Q: A phenylalanine on a helix of the HTH-type transcriptional regulator SutR sits in the site where a 65-residue minibinder is placed.

The target sequence is: MSIIEDKADAVLGRRVRSEREGRGWSLAELAGRAGVSKAMLSKIERAEASPTAATLSRIATAYGLTMAALFETGAGEGARLQRAKDQPVWRDPKAAYLRRQVFLHPANPLELVEIELPAKQEAGFPASAYHLIRQVVWVIDGRLVLMEGAVRHELAAGDRVELGPPSDIVFRNESAQPCRYLVAIVRR

The starting binder is: MSSREERLERFQRILDRFEERAERRFGFDGGRQSSAFLIFSRILIRDFEDGESMDELERSVDRFF

Folding the sequences together gives this model.
Amino acid sequence: MSIIEDKADAVLGRRVRSEREGRGWSLAELAGRAGVSKAMLSKIERAEASPTAATLSRIATAYGLTMAALFETGAGEGARLQRAKDQPVWRDPKAAYLRRQVFLHPANPLELVEIELPAKQEAGFPASAYHLIRQVVWVIDGRLVLMEGAVRHELAAGDRVELGPPSDIVFRNESAQPCRYLVAIVRR
Amino acid sequence: MSSREERLERFQRILDRFEERAERRFGFDGGRQSSAFLIFSRILIRDFEDGESMDELERSVDRFF
């Protein structure tokens, strides 16, 4: 199964099931704790139903999790290790870049995101998006142009740049090949 | 303003507040492209389109964090 083609329901259904199985709970036990029918939980786990936010809140509460934690990969077990196949991948609808959440944890100011930016595409972000963070961009493969305000940084594989004070940022792939880069973020 | 327009405006404010809080918690791009934000935003939009109450949608955002 392609990480790109995973749907939110499939990712979520697998998470609901793994949290239940990790606790040794039957569907009937989760149903009683969450106040959600066993049939609905079965459909959710199999990605055959799209639960409401209210239903998800009841499930998260039954697990002692926030909904944010429920959506985080690996949060319920062995949290210090997460396999690449379990890391969520999302496609930006406008720029078509793929964003893989390598690391995000509410109690840790570090965030790691891997981006694959298709050939000839770009993604821009206003300065307000970078308020109260520090970040480093590190190119793994291909070439990346990073516009930091009026400053142009040209990065090849292995290169890194630390971003300065908040500026309008454009990530741009001027090449004919995809590029992959890591963004390391520390929130303040 | 019709009740449908009022409902849409209130929903837009709920989404704006969700985005603002997510920006502070989740991501280098202001939180808009974090997995949790993207998944939950789609769920909120679907619930809104299916007629969920604004009070419940607002509580769901509060419970997200």
């Amino acid at each position: 199964m392609s990480i790109i083609e995973d749907k939110a329901d499939a990712v979520l259904g697998r998470r609901v099931r793994s949290e239940r199985e990790g606790r040794g709970w039957s569907l009937a036990e989760l149903a009683g704790r969450a106040g959600v029918s066993k049939a609905m939980l079965s459909k959710i786990e199999r990605a055959e139903a799209s639960p409401t936010a209210a239903t998800l809140s009841r499930i998260a509460t039954a697990y002692g999790l926030t909904m944010a934690a429920l959506f985080e990969t690996g949060a319920g077990e062995g949290a210090r290790l997460q396999r690449a196949k379990d890391q969520p991948v999302w496609r930006d609808p406008k720029a078509a870049y793929l964003r893989r959440q390598v690391f995000l944890h509410p109690a840790n100011p570090l965030e790691l995101v891997e981006i694959e930016l298709p050939a000839k595409q770009e993604a821009g972000f206003p300065a307000s998006a970078y308020h109260l963070i520090r970040q480093v961009v590190w190119v793994i493969d291909g070439r990346l142009v990073l516009m930091e305000g009026a400053v142009r940084h040209e990065l090849a594989a292995g290169d890194r740049v630390e971003l300065g004070p908040p500026s309008d940022i454009v990530f741009r792939n001027e090449s004919a090949q995809p590029c992959r880069y890591l963004v390391a973020i520390v929130r303040r | 303003m019709s009740s449908r327009e009022e409902r849409l405006e209130r929903f837009q404010r709920i989404l704006d507040r969700f985005e603002e809080r997510a920006e502070r918690r989740f991501g280098f791009d202001g939180g808009r492209q974090s997995s949790a934000f993207l998944i939950f935003s789609r769920i909120l939009i679907r619930d809104f389109e299916d007629g969920e109450s604004m009070d419940e949608l607002e509580r769901s955002v509060d419970r997200f964090f």

How do the two meet?

A: All the structures and outcomes here are computed, and none is measured. That phenylalanine is the target's Phe71, covered by Ala36, Ile39, Phe40 and Ile43 of binder helix 2 and Phe64 of helix 3. The loop after helix 1 reaches the target's strands.

Q: What does R25Y+D47E do?

A: Predicted binding is essentially unchanged, so the starting design stays the parent. In helix 1, Tyr25 trades a backbone hydrogen bond to target Arg187 for packing against target Ala68. In helix 2, Glu47 contacts target Thr52 and Ala53 just as aspartate does.

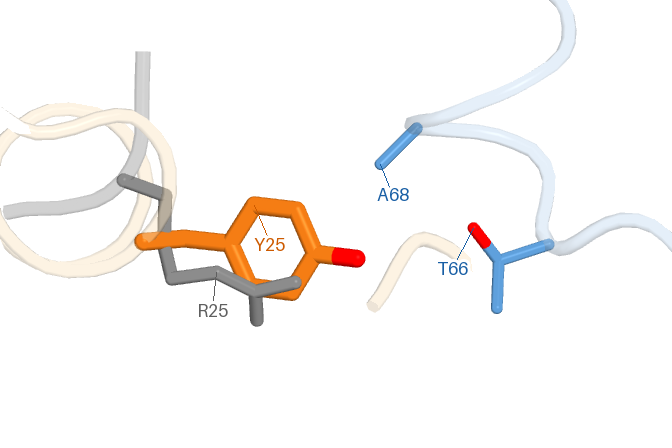
R25Y near target Thr66 and Ala68, with the old side chain gray, the new one orange and target residues blue. Here and below, any dashes link polar atoms that lie close in one sampled model; the description keeps to bonds found in a majority of the models.

Q: And F26I+I39R?

A: This is a better predicted binder and becomes the parent. Ile26 in helix 1 gives up the phenylalanine's contact with target Ala68. In helix 2, Arg39 loses the packing on target Ala8 but still lies against target Phe71, and now hydrogen-bonds to its backbone. Arginine's long stem and polar tip suit that double role, though the binder also shifts and neither change is tested alone.

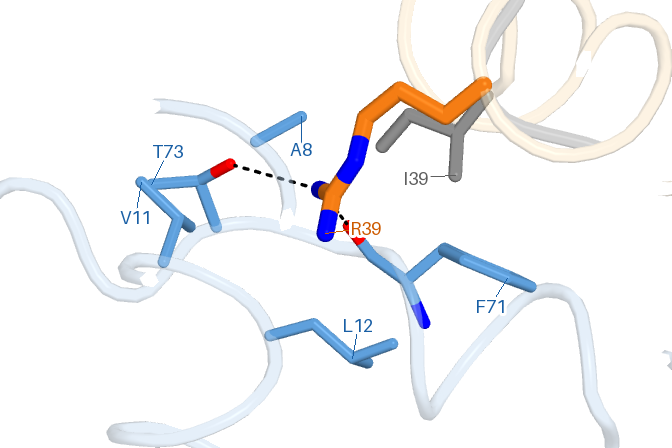
I39R among target Ala8, Val11, Leu12, Phe71 and Thr73.

Q: What about R32K?

A: Expected affinity is about the same, and the parent stands. Neither side chain makes lasting contact with the target from this loop position.

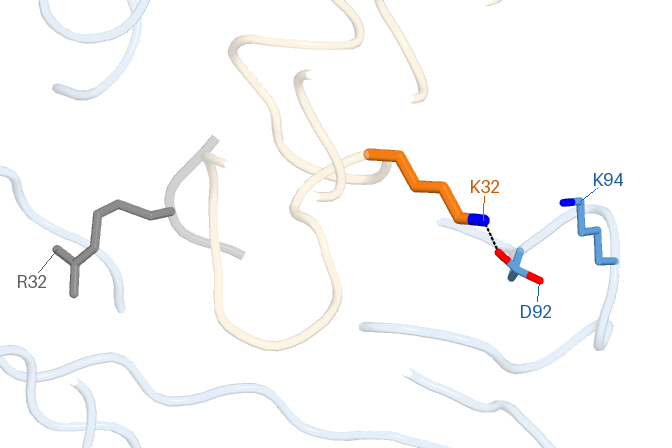
R32K with target Asp92 and Lys94.

Q: How does E19R+E23D fare?

A: It makes little difference to predicted binding and is not kept. Both positions are in helix 1. Residue 19 has no stable target partner either way, and residue 23 goes from grazing target Trp90, Asp92 and Pro93 to grazing Ala129.

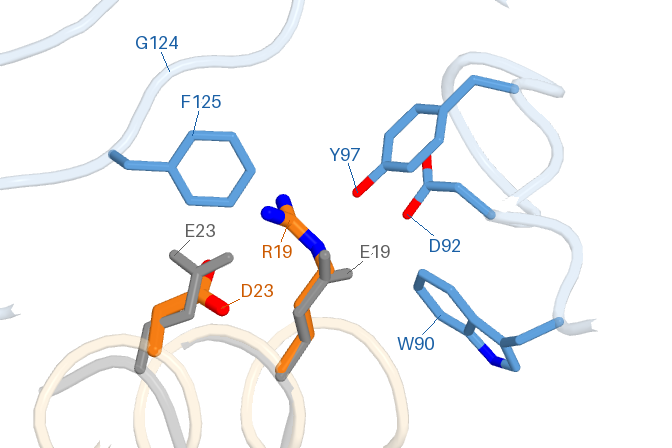
E19R+E23D with target Trp90, Asp92, Tyr97, Gly124 and Phe125.

Q: What happens with E19Y+R63Y?

A: The mutant is a poorer predicted binder and is dropped. In the parent, Arg63 of helix 3 hydrogen-bonds to target Ser57 and Thr61, while Glu19 holds nothing steadily. Losing the arginine is a plausible cause, but the mutant cannot be placed reliably, so its contacts are unknown.

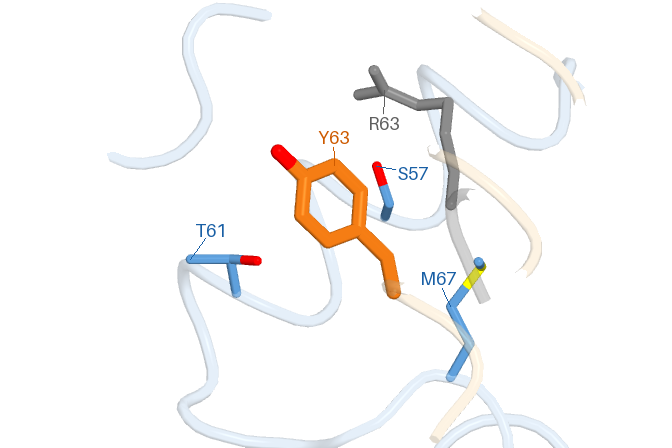
R63Y with target Ser57, Thr61 and Met67.

Q: And S60A+F64W?

A: The pair is predicted to strengthen binding, and both changes carry forward. In helix 3, Ala60 settles against target Ala53, which serine only brushes. Trp64 keeps the packing on target Met67 and Ala68 and the backbone bond to Ala68, and it reaches target Phe71, which the parent's Phe64 no longer does. A less polar small residue and a larger ring probably fit this hydrophobic patch better. As the binder shifts, its Glu56 gains a salt bridge to target Arg58, and its Arg63 rests against target Ser57 and Thr61.

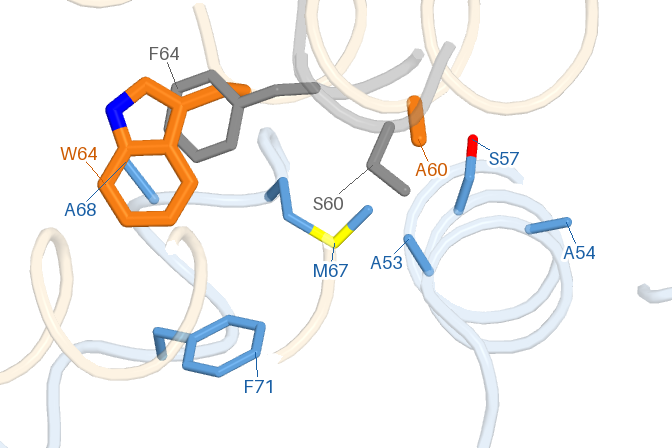
S60A+F64W with target Ala53, Ala54, Ser57, Met67, Ala68 and Phe71.

Q: What does F28P+D29E do?

A: Modelled affinity stays level, so the parent is retained. Both loop residues start with only glancing contacts. Pro28 now lies against target Phe125, Ala129 and Tyr130, and the Glu29 backbone bonds to target Arg99. However, binder Glu56 loses target Ala54 and Arg58, which may cancel the gain.

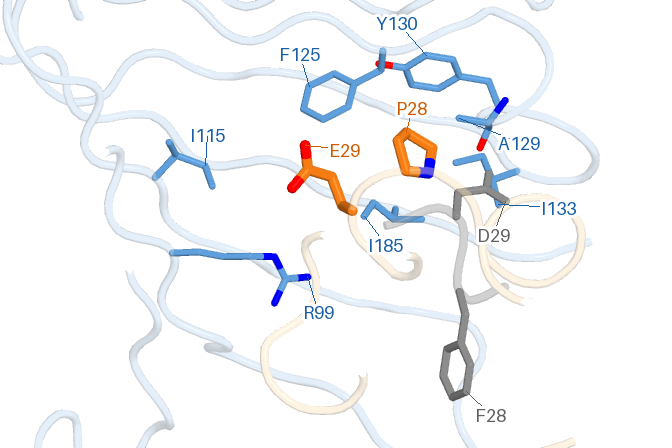
F28P+D29E with target residues including Arg99, Phe125, Ala129 and Tyr130.

Q: How about R24Y?

A: It is expected to enhance affinity and gives the new parent. Arg24 in helix 1 merely skims target Pro126 and Ala129. Tyr24 nestles against target Phe125, Ala129, Tyr130 and Gln135, hydrogen-bonds to that glutamine, and bonds through its backbone to target Arg99. A ring tipped with a hydroxyl appears well matched to an aromatic pocket containing a polar partner. The binder shifts, bringing its Glu20 to target Pro126 and Ser128 and its Arg21 to target Ala129, while its Arg39 and Arg63 lose their hydrogen bonds to target Phe71 and Thr61.

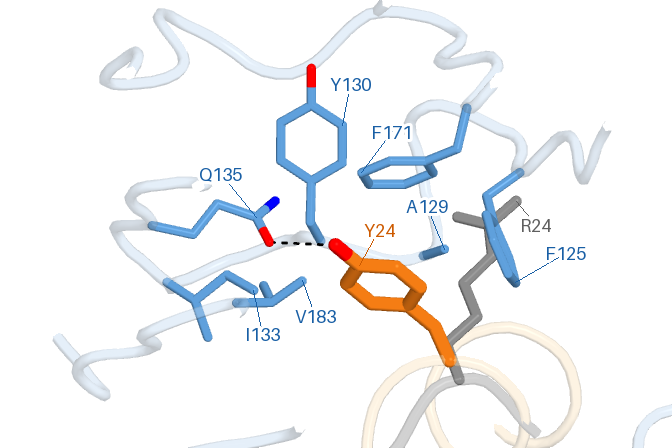
R24Y with target residues including Phe125, Ala129, Tyr130, Ile133 and Gln135.

Q: What comes of F40M+W64D?

A: Predicted binding is far weaker, and the mutant is discarded. Met40 in helix 2 keeps target Met67 and Phe71, exchanging Ala53 for Ala68. Asp64 contacts target Thr66 and Met67 but loses Ala68 and Phe71. Putting a charge in place of a large ring on a hydrophobic patch is probably costly, although Met40 may contribute. The neighboring binder residues Asp62 and Arg63 lose contacts too.

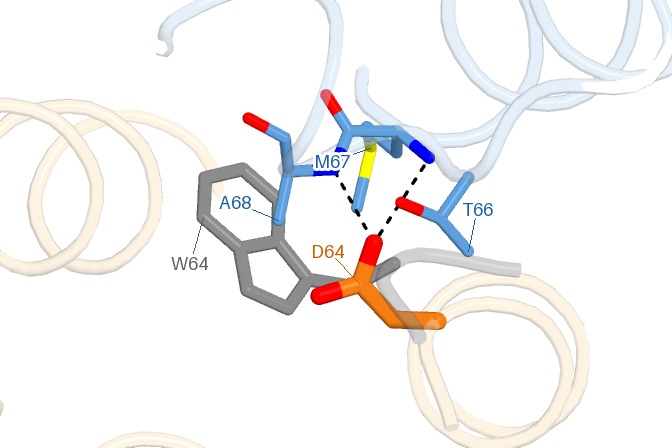
W64D with target Thr66, Met67 and Ala68.

Q: And R46P+R63I?

A: This is a much poorer predicted binder, so the parent stays. Pro46 loses the arginine's hydrogen bond to the backbone of target Pro51, and proline may distort helix 2. The parent's Arg63 lies along target Ser57, Thr61 and Met67 and bonds to the backbones of Leu65 and Met67. Ile63 instead meets target Ala54, with the binder sitting differently altogether.

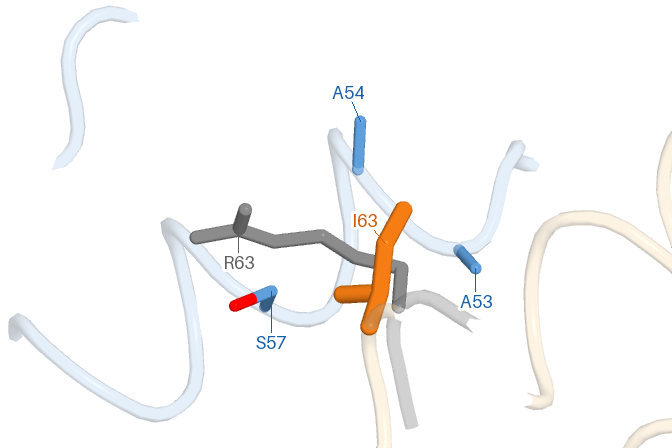
R63I with target Ala53, Ala54 and Ser57.

Q: What about E20D+I26M?

A: Together they are predicted to strengthen binding, and the mutant takes over as parent. In helix 1, Asp20 keeps the glutamate's contact with target Pro126 and hydrogen bond to Ser128, and adds packing against Ser128 and Ala129. The shorter acid may fit this surface more snugly. Met26 loses a backbone bond to target Arg99, so its contacts suggest no benefit, but the two effects cannot be separated.

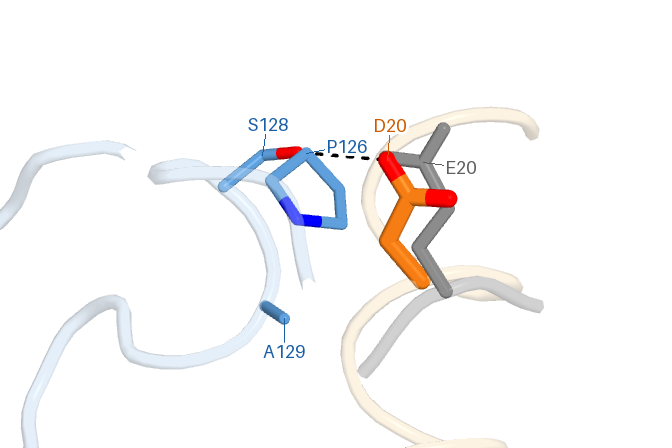
E20D with target Pro126, Ser128 and Ala129.

Q: How does R25E+R63N turn out?

A: It is expected to reduce affinity sharply and is not kept. Binder Arg25, though close to the positive target Arg187, forms a salt bridge with target Glu111, rests on Ile185 and bonds through its backbone to Arg99. Glu25 only grazes Glu111, which presumably repels it. Asn63 hydrogen-bonds to target Ser57 and retains Met67, but loses Thr61 and Leu65. Either the reversed charge or the shorter reach could be responsible.

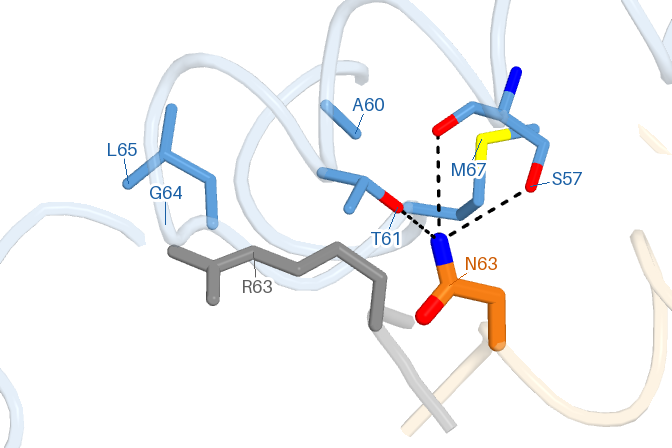
R63N with target Ser57, Ala60, Thr61, Gly64, Leu65 and Met67.

Q: And I43A+R63I?

A: The pair greatly weakens predicted binding, leaving the parent in place. Binder Ile43 fills space against target Ala53 and Phe71, whereas Ala43 hardly reaches Ala53. Ile63 keeps target Ser57 and Met67 but loses Thr61 and the bond to Leu65, having no polar tip. Both losses may matter.

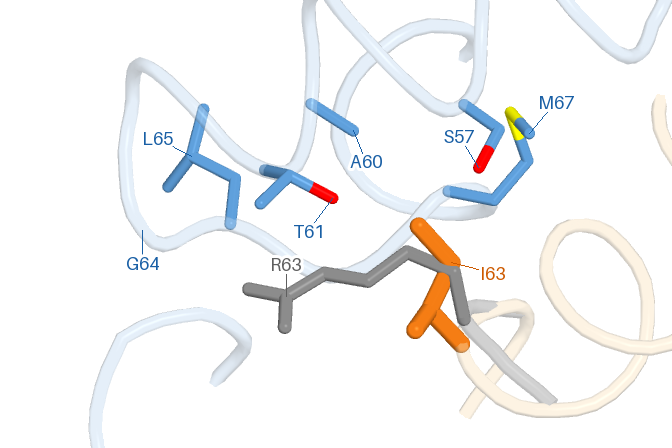
R63I with target Ser57, Ala60, Thr61, Gly64, Leu65 and Met67.

Q: What does G31V do?

A: Computed binding hardly moves, and glycine stays. Neither residue engages the target steadily from this loop, and the contacts gained and lost elsewhere seem to balance.

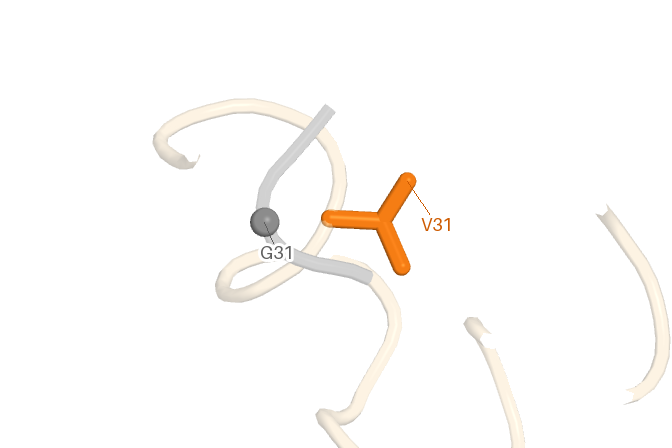
G31V, with no target residue near enough to draw.

Q: How about E52V+F65Q?

A: The result is a far poorer predicted binder, which is set aside. In the loop before helix 3, Val52 loses a faint contact with target Ala54. At the binder's end, Gln65 loses the backbone bond from Phe65 to target Arg187 and only brushes target Thr66. The binder shifts, and its Asp20 lets go of target Pro126 and Ser128. That shift may matter, since the local contacts alone hardly explain so large a drop.

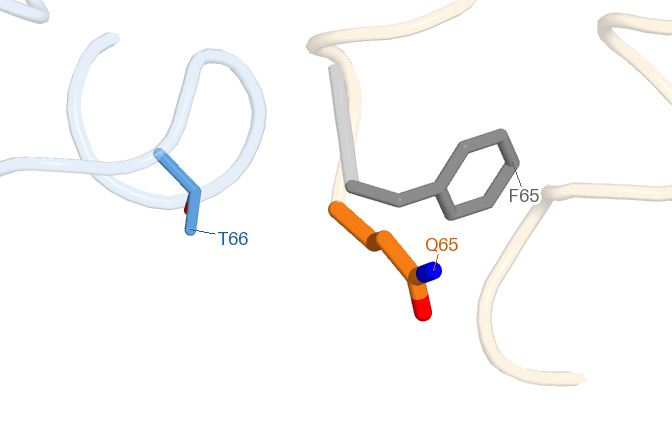
F65Q with target Thr66.

Q: And R17D+F28Y?

A: Expected affinity is similar, so the parent holds. Arg17 in helix 1 lies against target Ser128 and His131, and Phe28 in the loop against target Trp90. Their replacements only skim those partners, suggesting that these contacts are dispensable.

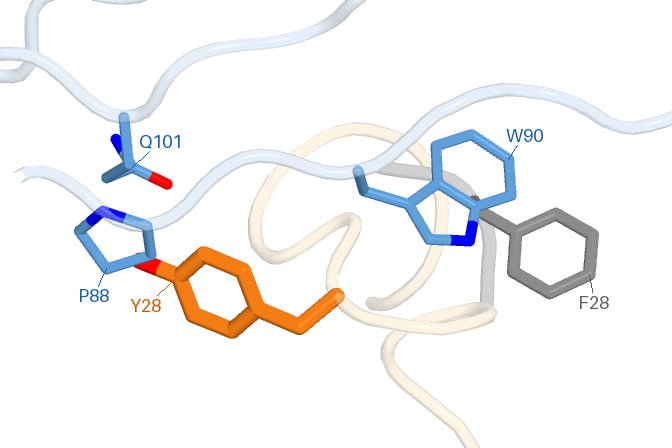
F28Y with target Pro88, Trp90 and Gln101.

Q: Which design is best overall?

A: The parent carrying E20D+R24Y+F26M+I39R+S60A+F64W, a far better predicted binder than the start, with a confidently modelled interface.

Its sequence is: MSSREERLERFQRILDRFEDRAEYRMGFDGGRQSSAFLRFSRILIRDFEDGESMDELERAVDRWF

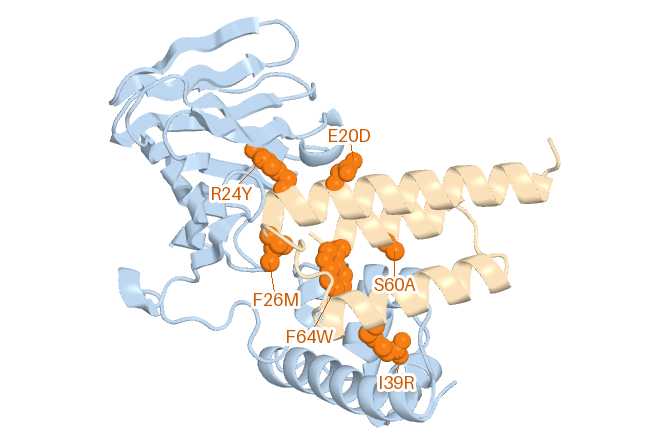
The whole final complex, with the target pale blue, the binder pale orange and side chains that differ from the start as orange spheres.

Q: What does this target want from a binder?

A: The predictions favor covering two patches. Around target Ala53, Met67, Ala68 and Phe71, they favor hydrophobic binder side chains: bulky Phe40, Ile43 and Trp64, with small Ala60. Long arginines at binder positions 39 and 63 border that patch. Every mutant replacing Arg63 is a poorer predicted binder, though each also carries another change.

Around target Phe125, Tyr130 and Gln135, they favor a hydrogen-bonding aromatic at binder position 24, where tyrosine is the only gain traced to a single change. Nearby, the favored design has a short acid at 20 against target Ser128 and a positive residue at 25 facing target Glu111.

The predictions disfavor mutants that put charge into the hydrophobic patch, shrink its packing residues, place proline in helix 2, reverse the charge at 25, or replace Glu52 and Phe65 together. The changes tried in the binder loop from 28 to 32 offer little either way.